Q: A tryptophan in an exposed loop, ringed by glycine, serine and acidic residues, is the most distinctive feature of this site. It belongs to Immunity protein 27, from a bacterial polymorphic toxin system; such proteins protect bacteria from toxins. These are the chains.
Target, Immunity protein 27: MKLKSEETKLIGNWIFDNEKIITDPVSERINYLIKNYLIKIKTDESGWDILYQDIEDKRYWELIFSQSNLQGGGPPSLLSIDETIAKKKYNILNK
Starting binder, a nanobody: QVQLVESGGGLVQAGGSLRLSCAASGITIINLILAWYRQDPGKQRALVARISGRDDARYDDSVKGRFTISRDNAKNTVHLQMNSLKPEDTAVYYCNALDPDTLKQYWGQGTQVTVSS

Here is the predicted structure of the unmutated complex.
């Protein structure tokens, strides 16, 4: 269940079952990782994006909820993010 | 037990306004991502508006400037102010809440909005 070194993104989806929306297996794996493995660092200023860190390889990951403007606020995605970009976006090394 | 209950739907003439409300119980909405979706017959639910835990609001292009999503954390409610309504806004509207810490979602049962010409 750990993130592999070659993985850079996990894209969750909603599965539509008639009139209901249910989570897919990737979304369940993202939930497992953020709950049991990744370390939550900070939420961004907009309140949409959340930064996590993999404690073993120190990579940064973003949890985001936008796959298109029409489908925004939908299923989760977990995306790796460059350390320099992450620190600027989330104001980690600034007061 | 978590429940979302929509209200405020109904029949309105084109150009009119409606205010949808969604009351949450069994959960505090403060840090949740909240949204309104609509469903047309035979189609999947489509996002209309969403609002982050820090009150950043996003809208489908078809409703920008006409609809406003807002939250009231003290009353544990989310609203959709619908102005300048058009017949094509006719749909069932659903309240949605997403807990970003658990990825659990909650849905209301929907409220019908019907816009007559």
């Amino acid at each position: 269940m750990k993130l592999k070194s070659e993985e850079t993104k996990l894209i969750g989806n909603w599965i539509f079952d008639n009139e209901k929306i249910i989570t897919d297996p990737v979304s369940e794996r993202i939930n497992y990782l953020i709950k049991n493995y990744l370390i939550k660092i900070k939420t961004d200023e907009s309140g949409w994006d959340i930064l996590y860190q993999d404690i073993e390889d120190k990579r940064y990951w973003e949890l985001i909820f936008s796959q298109s403007n029409l489908q925004g606020g939908g299923p989760p995605s977990l995306l790796s993010i460059d350390e320099t970009i992450a620190k600027k976006k989330y104001n980690i090394l600034n007061k | 037990q978590v429940q979302l209950v929509e209200s405020g739907g109904g029949l309105v003439q084109a150009g009119g306004s409606l205010r949808l409300s969604c009351a949450a119980s069994g959960i505090t909405i403060i840090n949740l991502i909240l949204a309104w979706y609509r469903q047309d017959p035979g189609k999947q639910r489509a996002l209309v508006a969403r609002i982050s835990g820090r009150d950043d609001a996003r809208y489908d292009d078809s409703v920008k400037g006409r609809f406003t999503i807002s939250r009231d954390n003290a009353k544990n409610t989310v609203h959709l102010q619908m102005n300048s309504l058009k017949p094509e806004d006719t749909a069932v509207y659903y309240c949605n809440a997403l807990d970003p810490d658990t990825l659990k979602q909650y849905w209301g049962q929907g409220t019908q909005v019907t816009v007559s010409s």
How does the binder meet that tryptophan, W48?

A: In the starting model, I33, R50, S52, D56 and R58 of the binder all touch the target's W48. Beyond it, the binder's L103 sits among the target's I30, N31, I34, F65 and P76, and D101 forms a salt bridge with the target's K40. Residue numbers simply count along each chain, not by an antibody scheme. Every structure and every effect on binding here is a model's computed guess, presumably reasonable but never measured.

Q: The first mutant carries two replacements, D56A in CDR2 and L103N in CDR3. D56 touches the target's S46 and hydrogen-bonds to W48; L103 fills the greasy patch just described. Do D56A and L103N confer improved recognition of the target?

A: No, recognition is predicted to worsen greatly, so the starting design stays the baseline. The model gives no reliable placement for the mutant, so new contacts can't be read. Asparagine is a polar stand-in for a greasy leucine, and alanine can't keep the aspartate's side-chain hydrogen bond. Either could plausibly hurt, but the pair doesn't say which does.

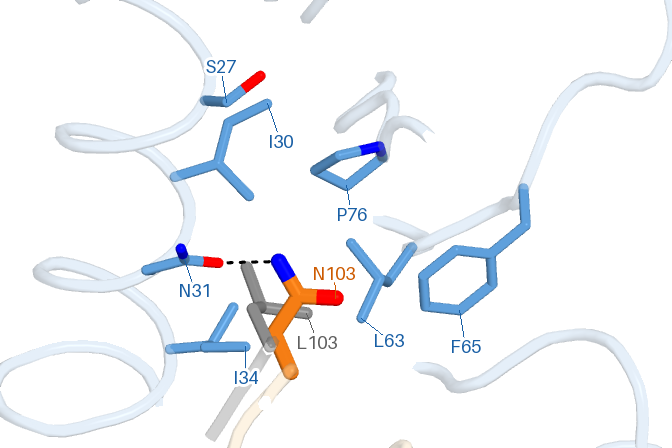
Close-up of the binder's L103N, old side chain in gray and new one in orange, with target residues including I30, I34, F65 and P76 in blue. Dashes in these pictures mark polar contacts in a single prediction; the text counts only contacts that most of the models share.

Q: Now G53Q in CDR2 together with L98M in CDR3. G53 only grazes the target's G47, while L98 rests against F65. Is binding to the target diminished in this double mutant?

A: Yes, it is predicted to be strongly diminished, and the baseline is unchanged. Again no trustworthy pose emerges to compare. Glutamine puts a long polar side chain where glycine has none, which may crowd the spot, but L98M arrives with it and the two effects can't be separated.

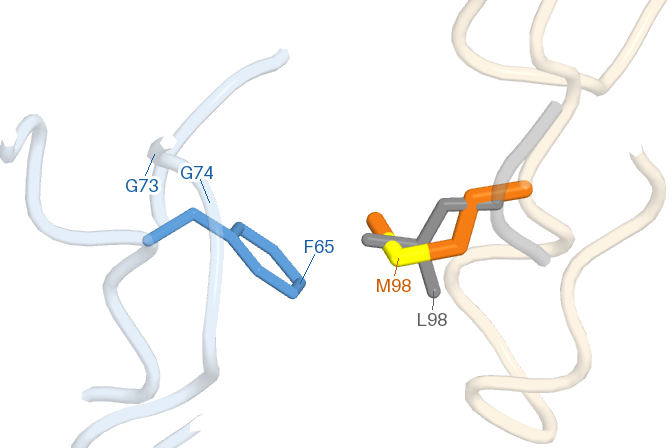
Close-up of the binder's L98M, with the target's F65, G73 and G74 drawn.

Q: P100 in CDR3 lies against the target's I50 and F65. Does P100V improve binding, or is it a liability?

A: Neither; the prediction is neutral, and P100V isn't carried forward. V100 meets the same I50 and F65, and the binder's Y37 gains a hydrogen bond to the backbone of the target's G73. Valine is also compact and nonpolar, which probably explains the small effect.

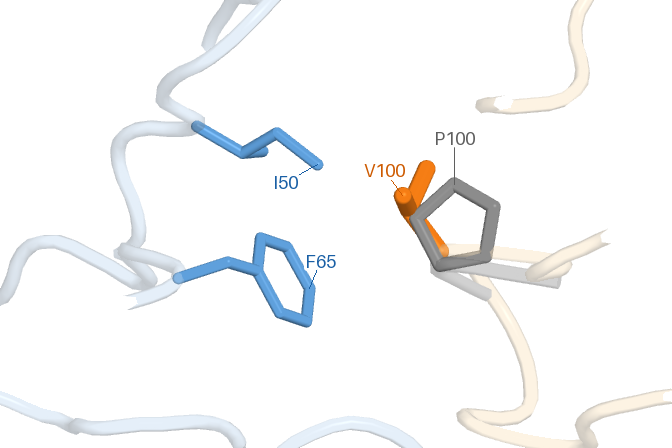
Close-up of the binder's P100V beside the target's I50 and F65.

Q: I33, in CDR1, touches both W48 and F65 on the target. Does I33F confer improved recognition?

A: Yes, recognition is predicted to improve by a large margin, and I33F joins the baseline. F33 keeps both W48 and F65, and the binder's L98 now also reaches the target's W14. A likely reason is that a larger, aromatic side chain suits these two aromatic neighbors better than isoleucine does.

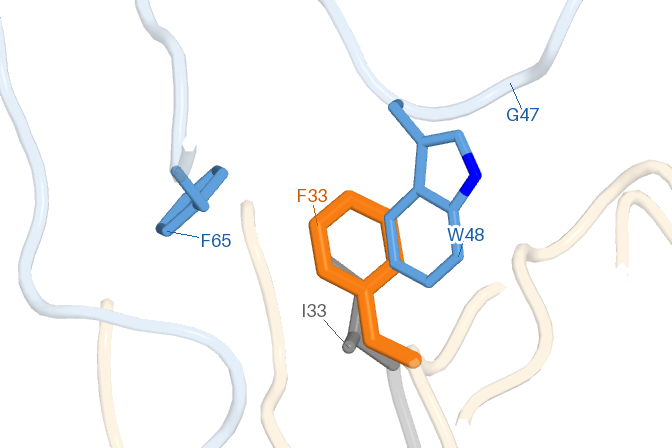
Close-up of the binder's I33F with the target's G47, W48 and F65.

Q: With F33 in place, take N31D, also in CDR1. N31 has no lasting contact with the target. Is binding diminished in the N31D variant?

A: No, it is predicted to be undiminished, though not better either, so the baseline keeps N31. D31 makes no lasting contact with the target, which fits a position where even an added negative charge changes little.

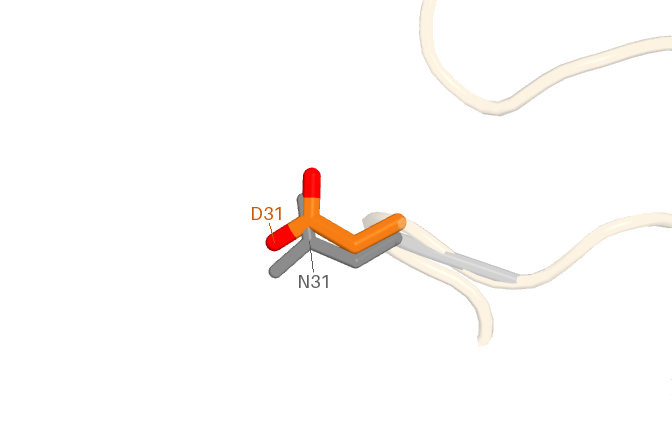
Close-up of the binder's N31D, with no target residue near enough to be drawn.

Q: The next mutant pairs I51L and D56S, both in CDR2. I51 comes only marginally near the target's W48, whereas D56 touches S46 and W48 and hydrogen-bonds to W48. Do these replacements improve binding, or are they a liability?

A: Together they're a liability, by a plain margin in the prediction, and neither is kept. Yet L51 and S56 reproduce the old contacts. Elsewhere, the binder's R50 loses its hydrogen bond to the backbone of the target's F65 and L103 loses I30, while F33 gains G47. These mixed changes don't settle the cause, and the pair hides which replacement matters.

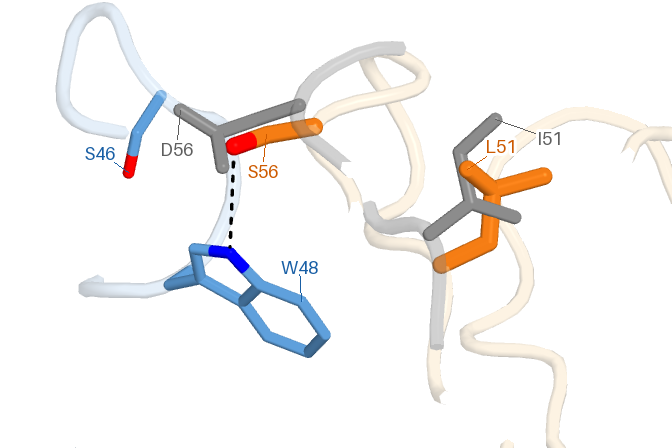
Close-up of the binder's I51L and D56S near the target's S46 and W48.

Q: Another CDR2 pair is R50P with D55R. In the baseline, R50 touches the target's W48 and G73 and hydrogen-bonds to the backbone of F65; D55 has no lasting contact. Does the pair confer improved recognition?

A: Yes, the predicted recognition improves, plainly though not hugely, and both replacements enter the baseline. P50 gives up the hydrogen bond but touches W48, G72 and G73. R55 still has no lasting contact with the target. Elsewhere, F33 gains G47, R45 gains F16, and the backbone of D56 hydrogen-bonds to W48, while R58 leaves W48. A compact, nonpolar proline may suit the tryptophan and glycines better than a long charged arginine, but D55R can't be ruled out as a contributor.

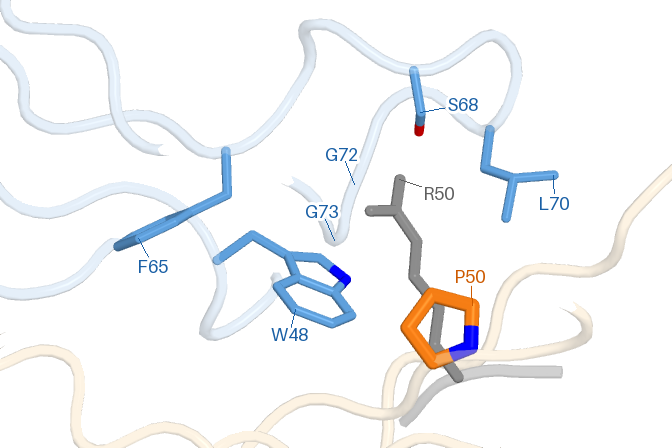
Close-up of the binder's R50P with target residues including W48, F65, G72 and G73.

Q: Y59, at the end of CDR2, makes only slight contact with the target's L70. Is binding diminished in the Y59K variant?

A: Yes, severely, according to the prediction, so Y59 stays. The model doesn't settle on a pose for K59. Such light contact doesn't account for so large a drop; the loss of a big aromatic side chain may matter in some way the contacts don't show.

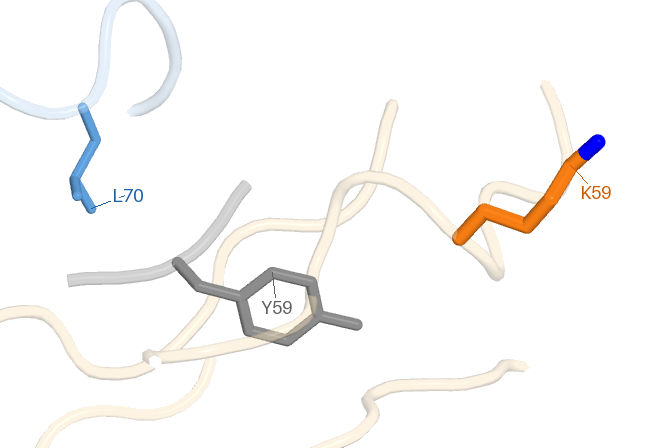
Close-up of the binder's Y59K, laid onto the earlier design's pose, with the target's L70.

Q: Nearby in CDR2, R58 now hydrogen-bonds to the backbone of the target's L70 and Q71. Does R58G improve binding, or is it a liability?

A: It is predicted to improve binding, by a plain margin, and G58 joins the baseline. That isn't what the contacts suggest: G58 only brushes L70, the binder's L47 leaves L70, and the D56 backbone loses its hydrogen bond to W48. Perhaps removing a bulky, charged side chain relieves a cost that a list of contacts can't reveal.

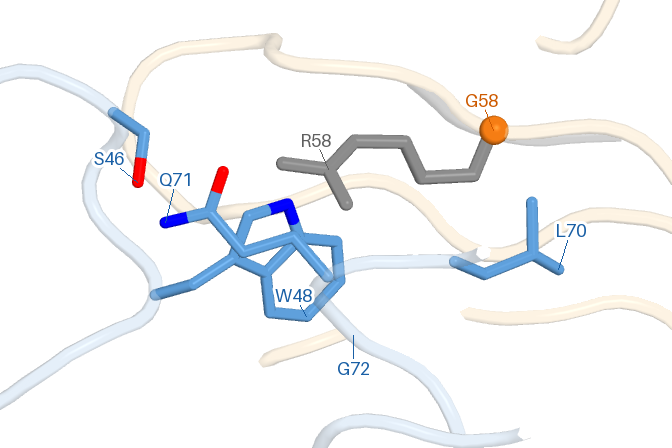
Close-up of the binder's R58G with target residues including W48, L70 and Q71.

Q: R54, in the middle of CDR2, hydrogen-bonds to the backbone of the target's D44 and touches S46 and G47. Does R54K confer improved recognition?

A: No; recognition is predicted to be essentially unaffected, and the baseline keeps R54. K54 repeats all of those contacts. Both side chains are long and positively charged, so the similar result makes sense.

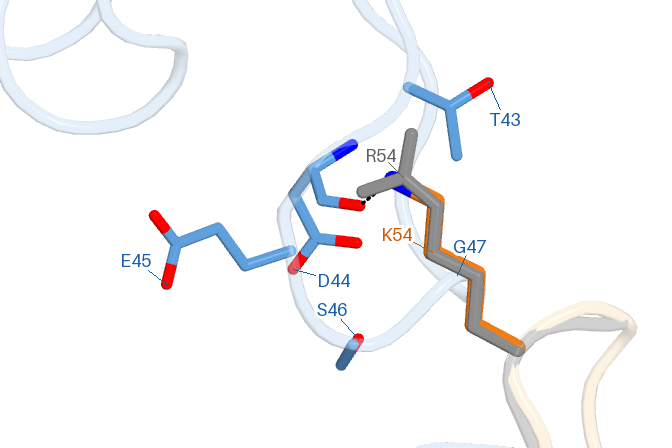
Close-up of the binder's R54K among the target's T43, D44, E45, S46 and G47.

Q: P100V can be asked about again, now that the baseline holds F33, P50, R55 and G58. P100 still touches the target's I50 and F65. Is binding diminished in the P100V variant this time?

A: Yes, strongly, in the prediction, and P100 stays. V100 still meets I50 and F65, but the binder's L98 loses the target's W14. That is the one visible change, and it hardly explains the size of the drop. The same replacement is neutral in the starting design, so its effect seems to depend on the surrounding sequence.

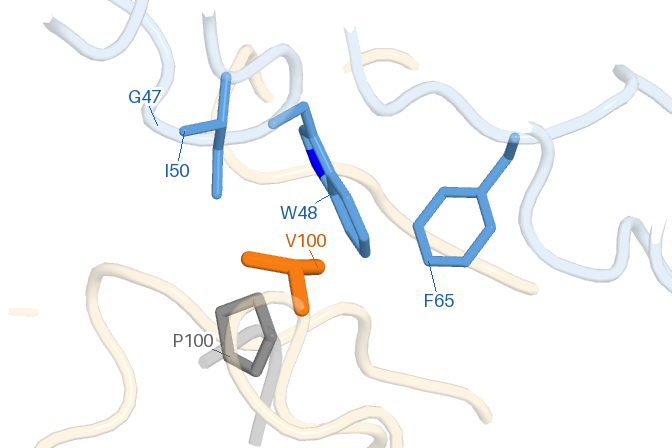
Close-up of the binder's P100V in the newer baseline, with the target's G47, W48, I50 and F65.

Q: N31D can be revisited in the same way, with N31 still out of lasting contact with the target. Does it improve binding, or is it a liability?

A: Neither; it's predicted to be neutral once more, and N31 is kept. D31 also has no lasting contact, although the binder's L47 picks up the target's Q67. Distance from the target remains the simplest explanation.

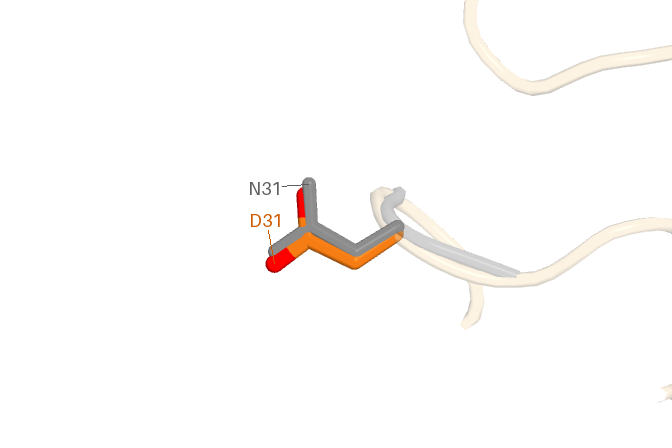
Close-up of the binder's N31D in the newer baseline, with no target residue near enough to be drawn.

Q: Consider F33W in CDR1 together with Q105R in CDR3. F33 touches the target's G47, W48 and F65, and Q105 touches W14. Does this double mutant show improved recognition?

A: No, recognition is predicted to worsen greatly, and neither replacement is kept. W33 touches W48, I50 and F65 and hydrogen-bonds to the backbone of G47; R105 keeps W14 and hydrogen-bonds to the backbone of G74. Meanwhile, the binder's P50 loses G73, L98 loses W14 and P100 loses F65. The larger side chains may disturb their neighbors, but the pair doesn't show which is responsible.

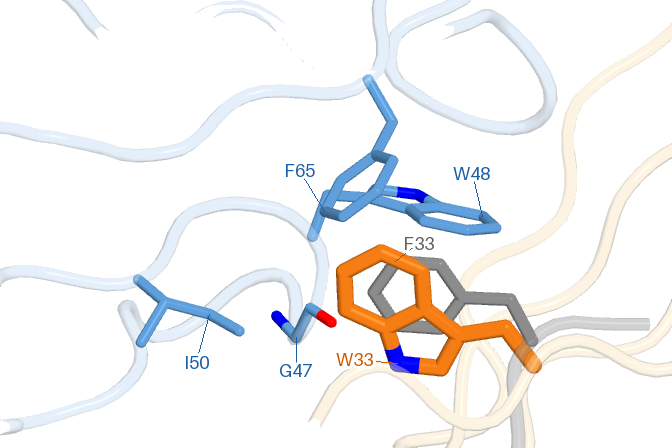
Close-up of the binder's F33W with the target's G47, W48, I50 and F65.

Q: D56T in CDR2 comes with L103E in CDR3. D56 touches S46 and W48 on the target, with a hydrogen bond to W48, and L103 lies against I30, N31, I34, F65 and P76. Is binding diminished in this mutant?

A: Yes, the model expects a large loss, and the baseline stands. It offers no dependable pose. A negative charge is a poor match for a largely greasy pocket, so L103E is a plausible culprit, but D56T changes at the same time and may share the blame.

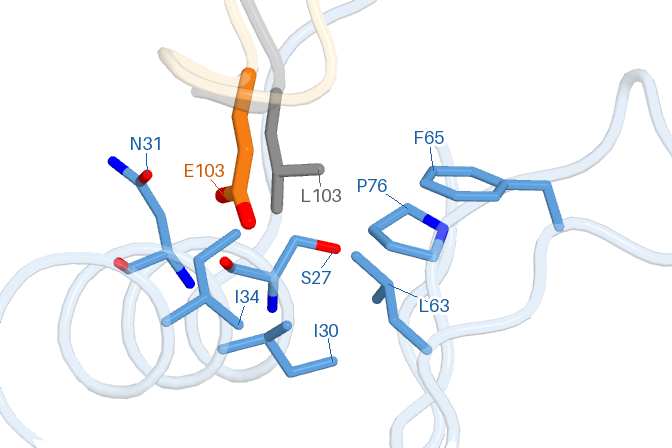
Close-up of the binder's L103E, laid onto the earlier design's pose, with target residues including I30, I34, F65 and P76.

Q: G53, in CDR2, just grazes the target's G47. Does G53S improve binding, or is it a liability?

A: Neither; the predicted effect is neutral, and G53 stays. S53 makes the same faint contact with G47. Serine is small, which probably lets it fit here.

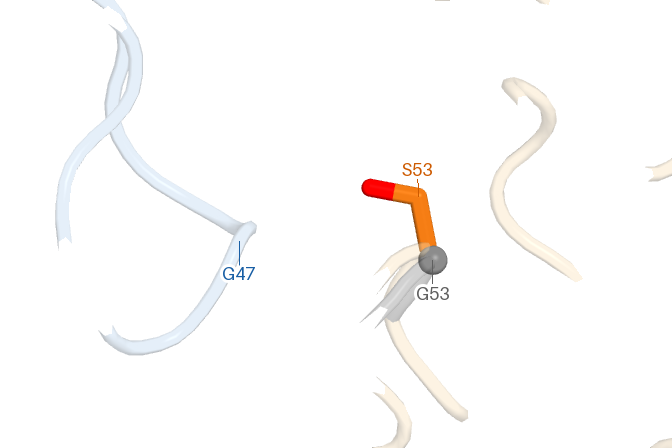
Close-up of the binder's G53S beside the target's G47.

Q: Y59 still has its slight contact with the target's L70. Does Y59T confer improved recognition?

A: No, recognition is predicted to worsen greatly, and Y59 is retained. T59 has no reliable pose. Threonine is uncharged, so charge alone can't explain the losses at this position; both threonine and lysine lack tyrosine's aromatic ring.

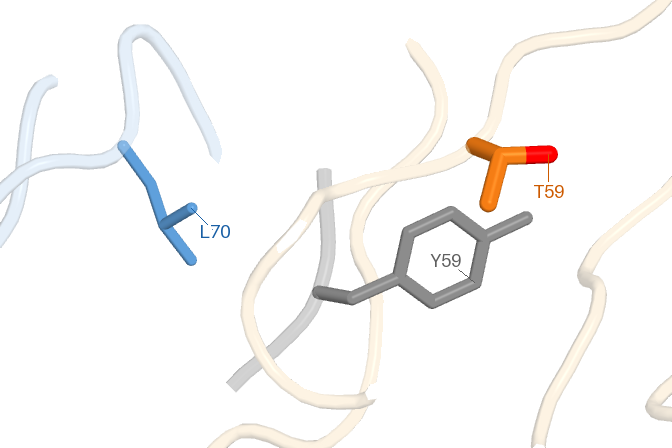
Close-up of the binder's Y59T, laid onto the earlier design's pose, with the target's L70.

Q: L103D changes CDR3 alone. L103 still touches the target's I30, N31, I34, F65 and P76. Is binding diminished in the L103D variant?

A: Yes, very much so, by prediction, and L103 remains. No pose is firm enough to read. With no second replacement involved, the drop belongs to this position, and a charged, shorter side chain plausibly can't replace leucine in greasy surroundings.

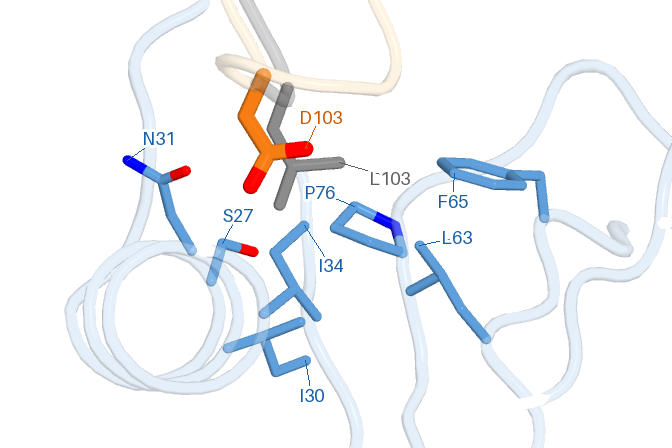
Close-up of the binder's L103D, laid onto the earlier design's pose, with target residues including I30, I34, F65 and P76.

Q: F33 in CDR1 touches the target's G47, W48 and F65. Does F33S improve binding, or is it a liability?

A: It's a serious liability in the prediction, and F33 stays. The model finds no clear pose for S33. Serine is small and polar, so it probably can't supply the broad, greasy contact that phenylalanine gives W48 and F65.

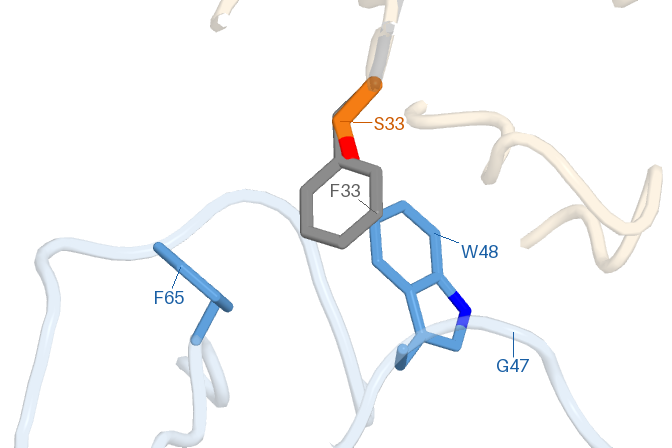
Close-up of the binder's F33S, laid onto the earlier design's pose, with the target's G47, W48 and F65.

Q: Which design is the overall best, then?

A: The one that combines I33F, R50P, D55R and R58G. It is predicted to bind far better than the starting design, though whether it binds at all is unknown.
Best design: QVQLVESGGGLVQAGGSLRLSCAASGITIINLFLAWYRQDPGKQRALVAPISGRRDAGYDDSVKGRFTISRDNAKNTVHLQMNSLKPEDTAVYYCNALDPDTLKQYWGQGTQVTVSS

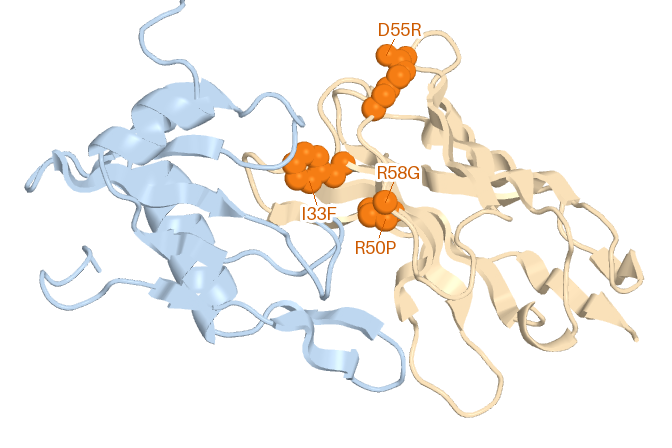
The whole final complex, target in pale blue and binder in pale orange, with the side chains that differ from the start shown as orange spheres.

Q: What does this target want from a binder?

A: The predictions favor a greasy core with polar contacts around it. At 103, they favor leucine against the target's I30, I34, F65 and P76: aspartate alone is very damaging, and asparagine and glutamate fail in pairs. At 33, they favor phenylalanine against W48 and F65, over isoleucine or serine; tryptophan is tried only alongside Q105R, so its own effect is open.

Around W48, D56 looks worth keeping, though its replacements are only ever tested in pairs. Proline at 50 looks favorable beside W48, G72 and G73, with the caveat that D55R comes with it. At 58, glycine is favored over arginine, a reminder that more hydrogen bonds needn't mean better predicted binding. At 54, a long, positive side chain, arginine or lysine, suits the backbone of D44.

Y59 is best left alone, despite its slight contact. P100 is the safer choice, since valine is harmless in one background and very harmful in another. Position 53 accepts serine, while glutamine fails only in company with L98M, and position 31 tolerates aspartate. The salt bridge from D101 to the target's K40 and the S52 hydrogen bond to the backbone of S46 persist in the final model, but no replacement tests them. Above all, avoid putting polar or charged side chains into the greasy contacts at 33 and 103.